Engineer: The target is the probable flagellum biosynthesis repressor protein FlbT from Hyphomicrobiales, with this sequence: MATLKLSLRPGERIFVNGAVMRVDRKVSLELLNDATFLLESHVMQAHEATTPLRQLYFLVQTMLIAPEAAAQAADAFRKSYPLLMAAFSNASVRDGLMDVADHVERERPFEALRALRALIPAEDAILAGKPVPTRRKADEAVRQLEGATA

The starting design is a minibinder of 92 residues: MSLKEYKDEIPDRATSELVLDFFDDYARLVLPNPDLFELFMRGARRAAAGDPDALKEEILEEFRRRSTPEQYEQLKHGLIYFITFHKLATGQ

The predicted pose of the binder on its target:
Amino acid sequence: MATLKLSLRPGERIFVNGAVMRVDRKVSLELLNDATFLLESHVMQAHEATTPLRQLYFLVQTMLIAPEAAAQAADAFRKSYPLLMAAFSNASVRDGLMDVADHVERERPFEALRALRALIPAEDAILAGKPVPTRRKADEAVRQLEGATA
Amino acid sequence: MSLKEYKDEIPDRATSELVLDFFDDYARLVLPNPDLFELFMRGARRAAAGDPDALKEEILEEFRRRSTPEQYEQLKHGLIYFITFHKLATGQ
């Protein structure tokens, strides 16, 4: 029942169910039902994926927007997931990774990408040797991002 | 495999061989050029066999010598990702 509103900048692309579309002006779209999509502004470039969770994002993104590579990306996801679960001892990150895998198994890649975006700040803190946000604070940050994006 | 069964089967930590097997798939996905693939995998294997942080700059210099500037950026990204992943997954 909830709808999702999206804003696209001039020239920006959106990927929907295998179709690629480009707008020639600023456009607001409202998705009235569930659809598989990815905004160009949420596309991770290969050169940006320098951390494990960013690369996992890139793999899930590839499953969505590059059908010719989707099987290969899915295999890479399957191989990397147990290694990442072994790598992170933080309970909030591990719980989030289980959510991501559940979304991927249910063929919900948009939800998987959203869950991954919420985990990346915790990854950054771990890699920097800084305190990791609590699960409550991570959930609050996701809510703020959802209110600012879309 | 269910999420519960999958969770119960996760190892305490990965070996370098498991990480390198994953990176073989990664490199085939992002480095389709066979020369770049081999160059990258040689660097990753070298880093895994030694001290990745100590070897990083030496491996990057080898990448720079054997690639174009655009190719070098791809190889550098891959090596940074490999070293980060390897350290986290193996506990080193």

How does it sit on the target?

Analyst: All structures and effects on binding here are computed rather than measured, so they may be mistaken. The binder's first helix and the following loop lie against target Tyr81, Pro82, Met85 and Ala101. Its second helix runs along the target from Gln72 to Leu83, and its fifth helix covers the area around target Pro52.

Engineer: The first round swaps binder Leu18 to Val, in the second helix. What happens?

Analyst: Predicted affinity decreases. Leu18 rests against target Leu83, whereas the valine variant cannot be placed reliably on the target. Valine is shorter and less suited to a helix, and either property could contribute.

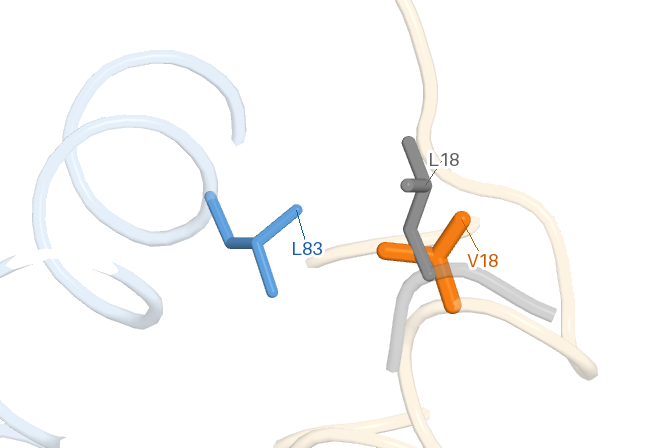
Binder Leu18 to Val beside target Leu83, with the old side chain in gray, the new one in orange and the target in blue. The close-ups each come from a single predicted structure, whose polar contacts are dashed; some don't hold up in repeat predictions, and the text doesn't count them.

Engineer: What about a larger residue there, Leu18 to Tyr?

Analyst: This is also expected to reduce affinity. The leucine's contact with target Leu83 gives way to an uncertain binding arrangement. With a smaller and a larger replacement both behind, leucine's size and shape seem to suit the spot.

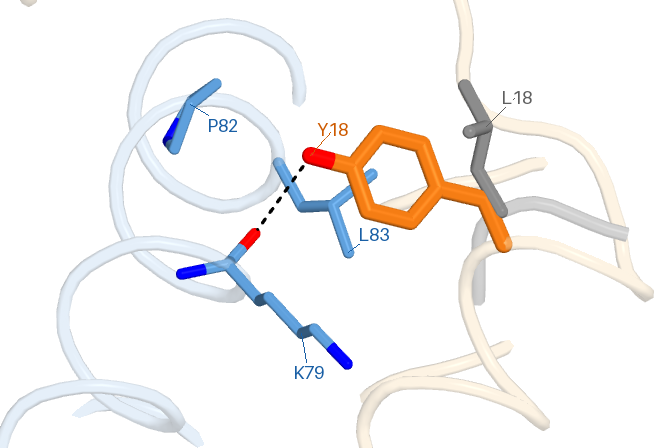
Binder Leu18 to Tyr, with target Lys79, Pro82 and Leu83.

Engineer: In the binder's fifth helix, how does Leu88 to Gly fare?

Analyst: The modelled interaction gets weaker. Leu88 sits among target Pro52, Phe88 and Leu127, and with glycine no dependable complex emerges. Removing the side chain probably uncovers that hydrophobic patch and may loosen the helix.

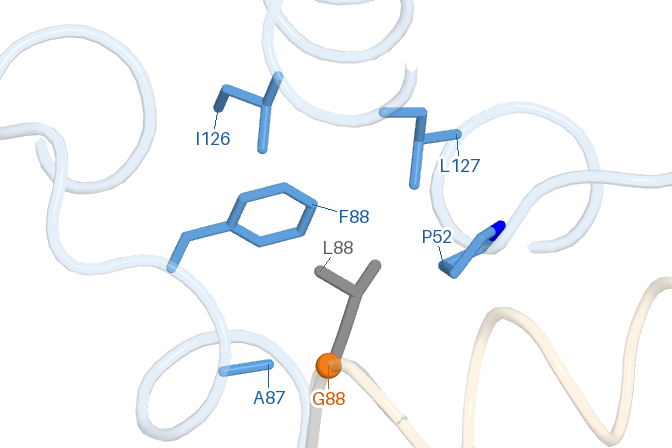
Binder Leu88 to Gly, overlaid on the earlier pose near target Pro52, Phe88 and Leu127.

Engineer: And binder Asp25 to Trp, in the second helix?

Analyst: That swap is predicted to diminish binding. Asp25 forms a salt bridge with target Lys79, while the variant's position is unresolved. Tryptophan cannot supply the negative charge, and its bulk may be hard to accommodate.

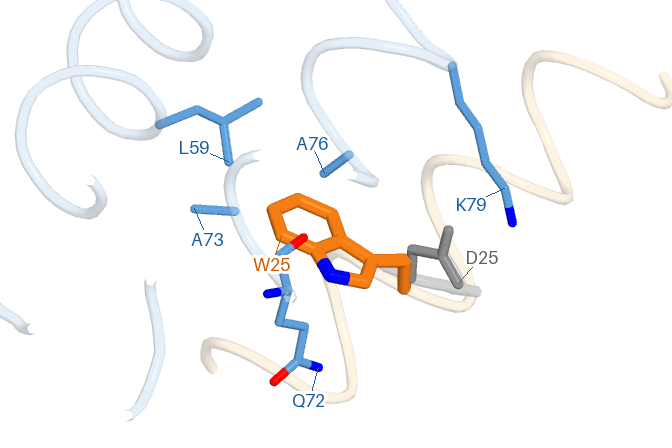
Binder Asp25 to Trp, superimposed on the earlier pose with target Gln72, Ala76 and Lys79.

Engineer: What does Met1 to Arg do at the binder's amino terminus?

Analyst: It lowers predicted affinity. Met1 only grazes target Glu105. Arginine might seem a natural partner for that acid, but the variant has no trustworthy placement, and so slight an original contact does not explain the loss.

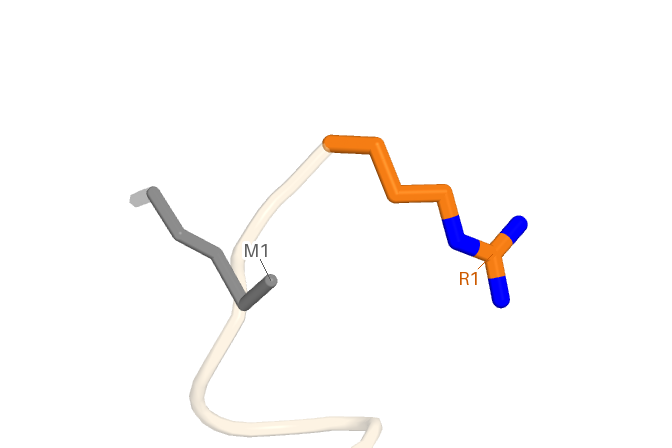
Binder Met1 to Arg on the earlier pose, with no target residue close enough to draw.

Engineer: The next round takes binder Val19 to Gly, in the second helix.

Analyst: Binding is predicted to weaken. Val19 makes only a glancing contact with target Leu83, yet the glycine variant lacks a clear docking position. The cost may lie within the binder, since glycine tends to destabilize helices.

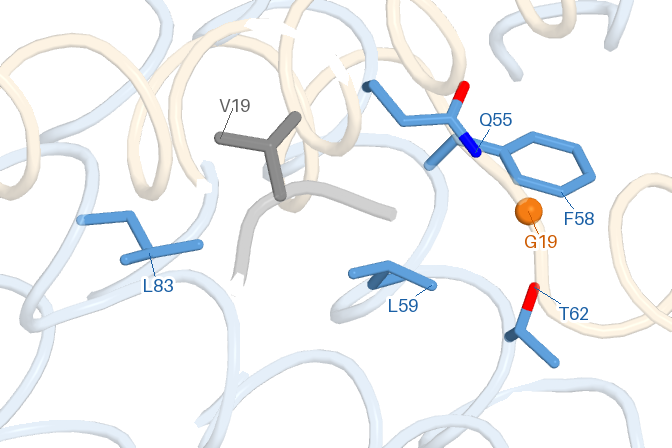
Binder Val19 to Gly, laid over the earlier pose with target Gln55, Leu59 and Leu83.

Engineer: How about binder Phe85 to Ala, in the fifth helix?

Analyst: The swap is expected to reduce affinity. The ring nestles against target Pro52, Ser80, Leu83 and Leu84, and without it the binding mode is uncertain. Alanine's methyl group is probably too small to fill this largely nonpolar site.

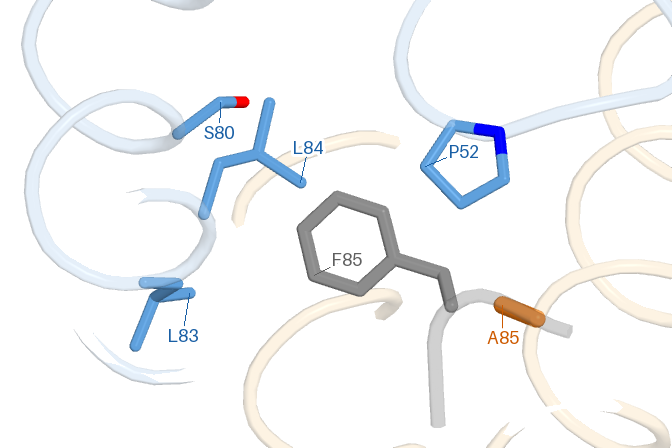
Binder Phe85 to Ala among target Pro52, Ser80, Leu83 and Leu84.

Engineer: One turn along that helix, what comes of Ala89 to Leu?

Analyst: A weaker modelled interaction. Binder Ala89 just brushes target Leu83 and Ala87, and the leucine variant finds no convincing fit. There may be too little room for a larger side chain, even beside hydrophobic partners.

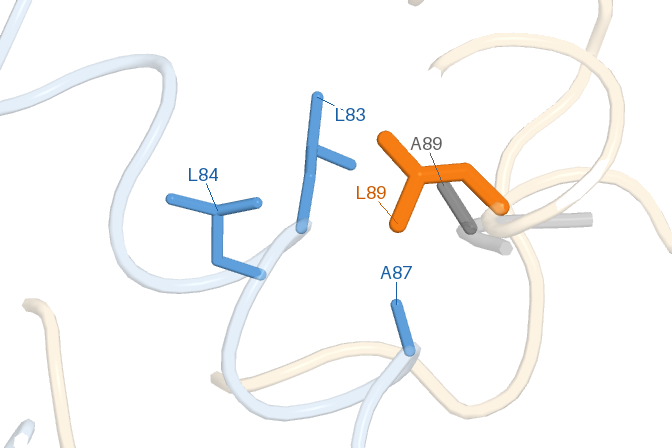
Binder Ala89 to Leu, with target Leu83, Leu84 and Ala87.

Engineer: In the loop after the binder's first helix, the swap is Ile10 to Phe.

Analyst: Predicted affinity falls. Ile10 lies against target Pro82, Met85 and Ala86, while contacts for phenylalanine cannot be assigned with confidence. Both are hydrophobic, which suggests that shape matters here. The starting sequence remains the best design so far.

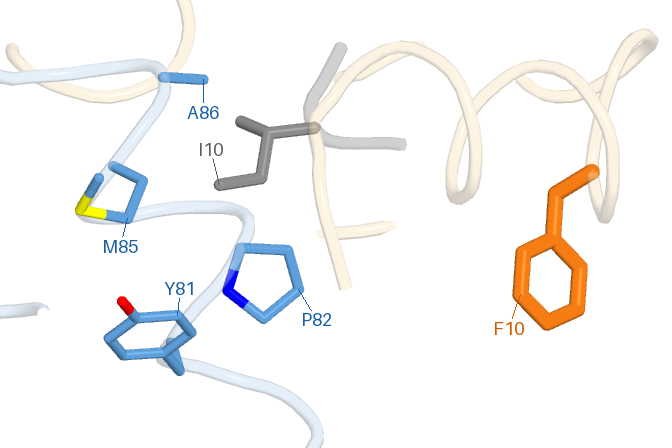
Binder Ile10 to Phe, overlaid on the earlier pose beside target Pro82, Met85 and Ala86.

Engineer: What follows from binder Tyr26 to Gln, in the second helix?

Analyst: Predicted affinity is essentially unchanged. Tyr26 leans on target Gln55, whereas glutamine only skims target Ala76. The ring's contact appears to contribute little in this setting. The swap is not carried forward.

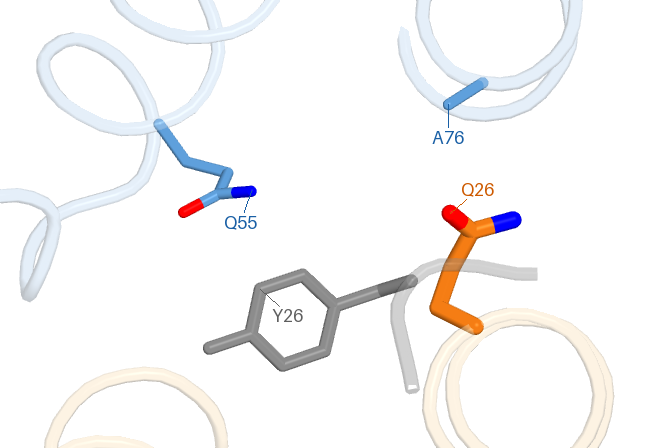
Binder Tyr26 to Gln, with target Gln55 and Ala76.

Engineer: Further along the same helix, what about Leu29 to Tyr?

Analyst: This is predicted to boost binding. Both side chains touch target Gln72. Elsewhere, binder Phe22 gains a contact with target Lys79, while binder Leu18 loses its contact with target Leu83. A broad ring with a polar tip may suit the glutamine's surroundings better, though the contacts do not settle the reason. The Tyr29 variant becomes the best design so far.

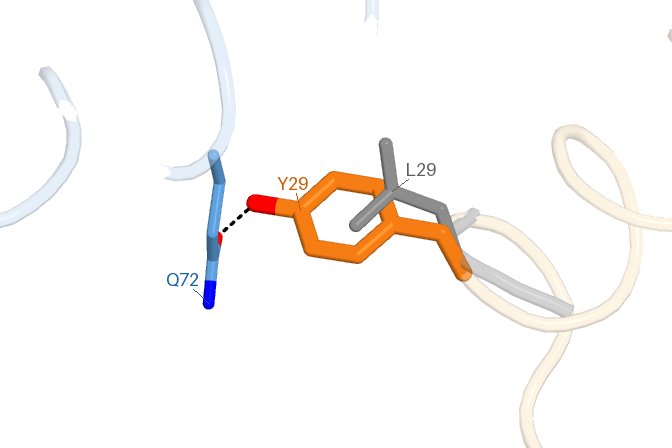
Binder Leu29 to Tyr beside target Gln72, with the old binder laid onto the new pose.

Engineer: With Tyr29 in place, how does binder Tyr6 to Leu fare in the first helix?

Analyst: Predicted affinity decreases sharply. In the best design so far, Tyr6 meets target Arg78, Tyr81 and Pro82, but the leucine variant has no reliable orientation. Arginine, tyrosine and proline all pair well with aromatic faces, so the missing ring is a plausible cause.

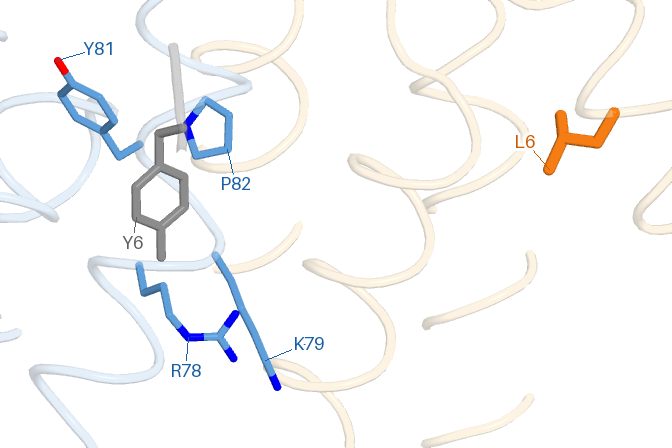
Binder Tyr6 to Leu, superimposed on the earlier pose with target Arg78, Tyr81 and Pro82.

Engineer: Back at the binder's amino terminus, what does Met1 to Tyr give?

Analyst: The modelled interaction gets much weaker. Methionine still has just a faint contact with target Glu105, and with tyrosine the complex is poorly defined. As with arginine, the contacts offer no explanation. Met1 stays.

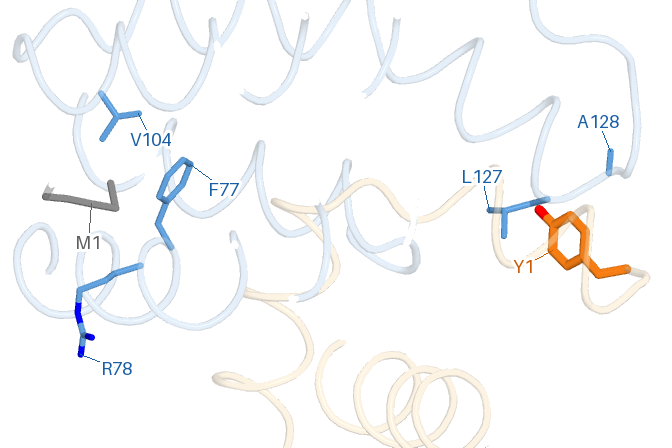
Binder Met1 to Tyr on the earlier pose, with target Phe77, Arg78 and Val104.

Engineer: And binder Tyr6 to Trp?

Analyst: That is expected to enhance affinity. Tryptophan keeps the contacts with target Arg78 and Tyr81, gives up Pro82, and reaches Phe77 and Ala101. Next door, binder Lys7 now touches target Tyr81 and Ala101 and forms a salt bridge with target Asp102. Taken with the leucine result, this suggests that the site favors a broad aromatic surface. Trp6 joins Tyr29 in the best design so far.

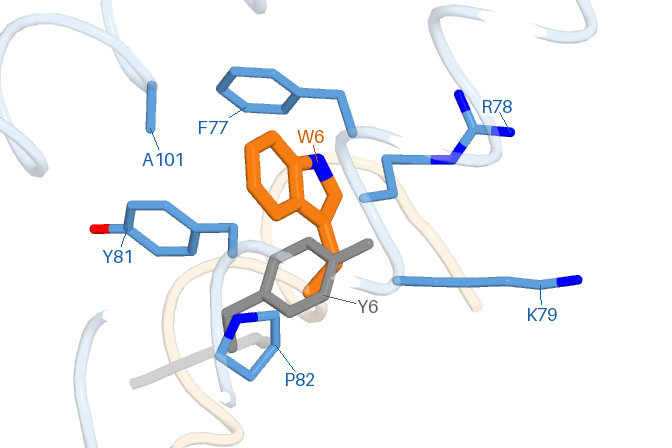
Binder Tyr6 to Trp among target Phe77, Arg78, Tyr81, Pro82 and Ala101.

Engineer: This round changes the binder's own Tyr81 to Gly, in the fifth helix. What is the effect?

Analyst: Predicted affinity increases greatly. The tyrosine lies across target Thr50, Thr51, Pro52 and Gln55, whereas glycine makes a backbone hydrogen bond to that Gln55. Farther away, binder Ala14 meets target Leu83, and binder Asp21 gains a salt bridge with target Lys79. In exchange, binder Phe22 leaves target Leu83, and binder Thr84 leaves target Thr51 and Pro52.

One reading is that the bulky ring holds the helix off the target, and removing it lets the binder settle differently. Gly81 is carried forward.

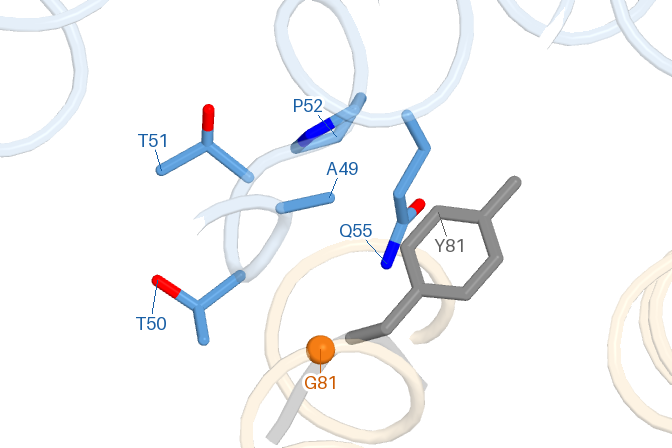
Binder Tyr81 to Gly, with target Thr50, Thr51, Pro52 and Gln55.

Engineer: What about Asp12 to Pro, in the loop between the binder's first two helices?

Analyst: It is predicted to diminish binding. Either residue has only a marginal contact with target Ala86. However, binder Ile10 loses its packing against target Pro82 and Met85, and binder Lys7 loses a salt bridge with target Glu105. Proline's restricted backbone may reshape the loop and displace its neighbors. Asp12 stays.

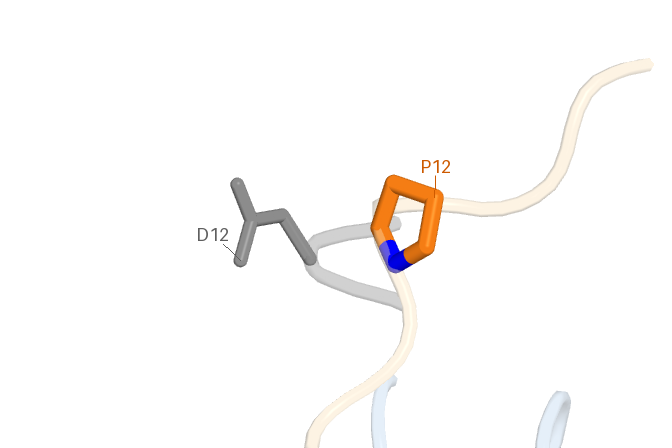
Binder Asp12 to Pro, with no target residue near enough to be shown.

Engineer: Which design comes out best overall?

Analyst: The one combining Leu29 to Tyr, Tyr6 to Trp and Tyr81 to Gly. It is predicted to bind far more strongly than the start, and its interface is modelled with confidence. Its sequence is: MSLKEWKDEIPDRATSELVLDFFDDYARYVLPNPDLFELFMRGARRAAAGDPDALKEEILEEFRRRSTPEQYEQLKHGLIGFITFHKLATGQ

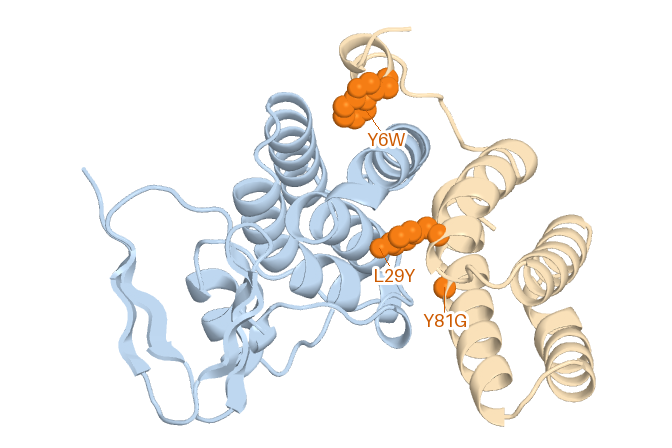
The whole final complex, with the target in pale blue, the binder in pale orange and the side chains that differ from the start as orange spheres.

Engineer: So what does this target want from a binder?

Analyst: The predictions favor a large aromatic at binder position 6, against target Phe77, Arg78 and Tyr81. They also favor tyrosine at binder position 29, which in the final complex touches target Phe58, Ala69 and Gln72 and hydrogen bonds to target Thr62. Well-fitted hydrophobic side chains carry much of the rest: binder Ile10 by target Pro82 and Met85, binder Leu18 by target Leu83, and binder Phe85 and Leu88 around target Pro52.

Complementary charges complete the modelled interface, with binder Asp21 and Asp25 facing target Lys79, and binder Lys7 facing target Asp102 and Glu105. At binder position 81, glycine is strongly favored over tyrosine, with the backbone itself meeting target Gln55.

That preference for glycine is local. The predictions argue against trimming binder Val19, Phe85 or Leu88, resizing Leu18, or losing the ring at position 6. They also disfavor extra bulk at binder positions 10, 25 and 89, proline at 12, and arginine or tyrosine in place of Met1.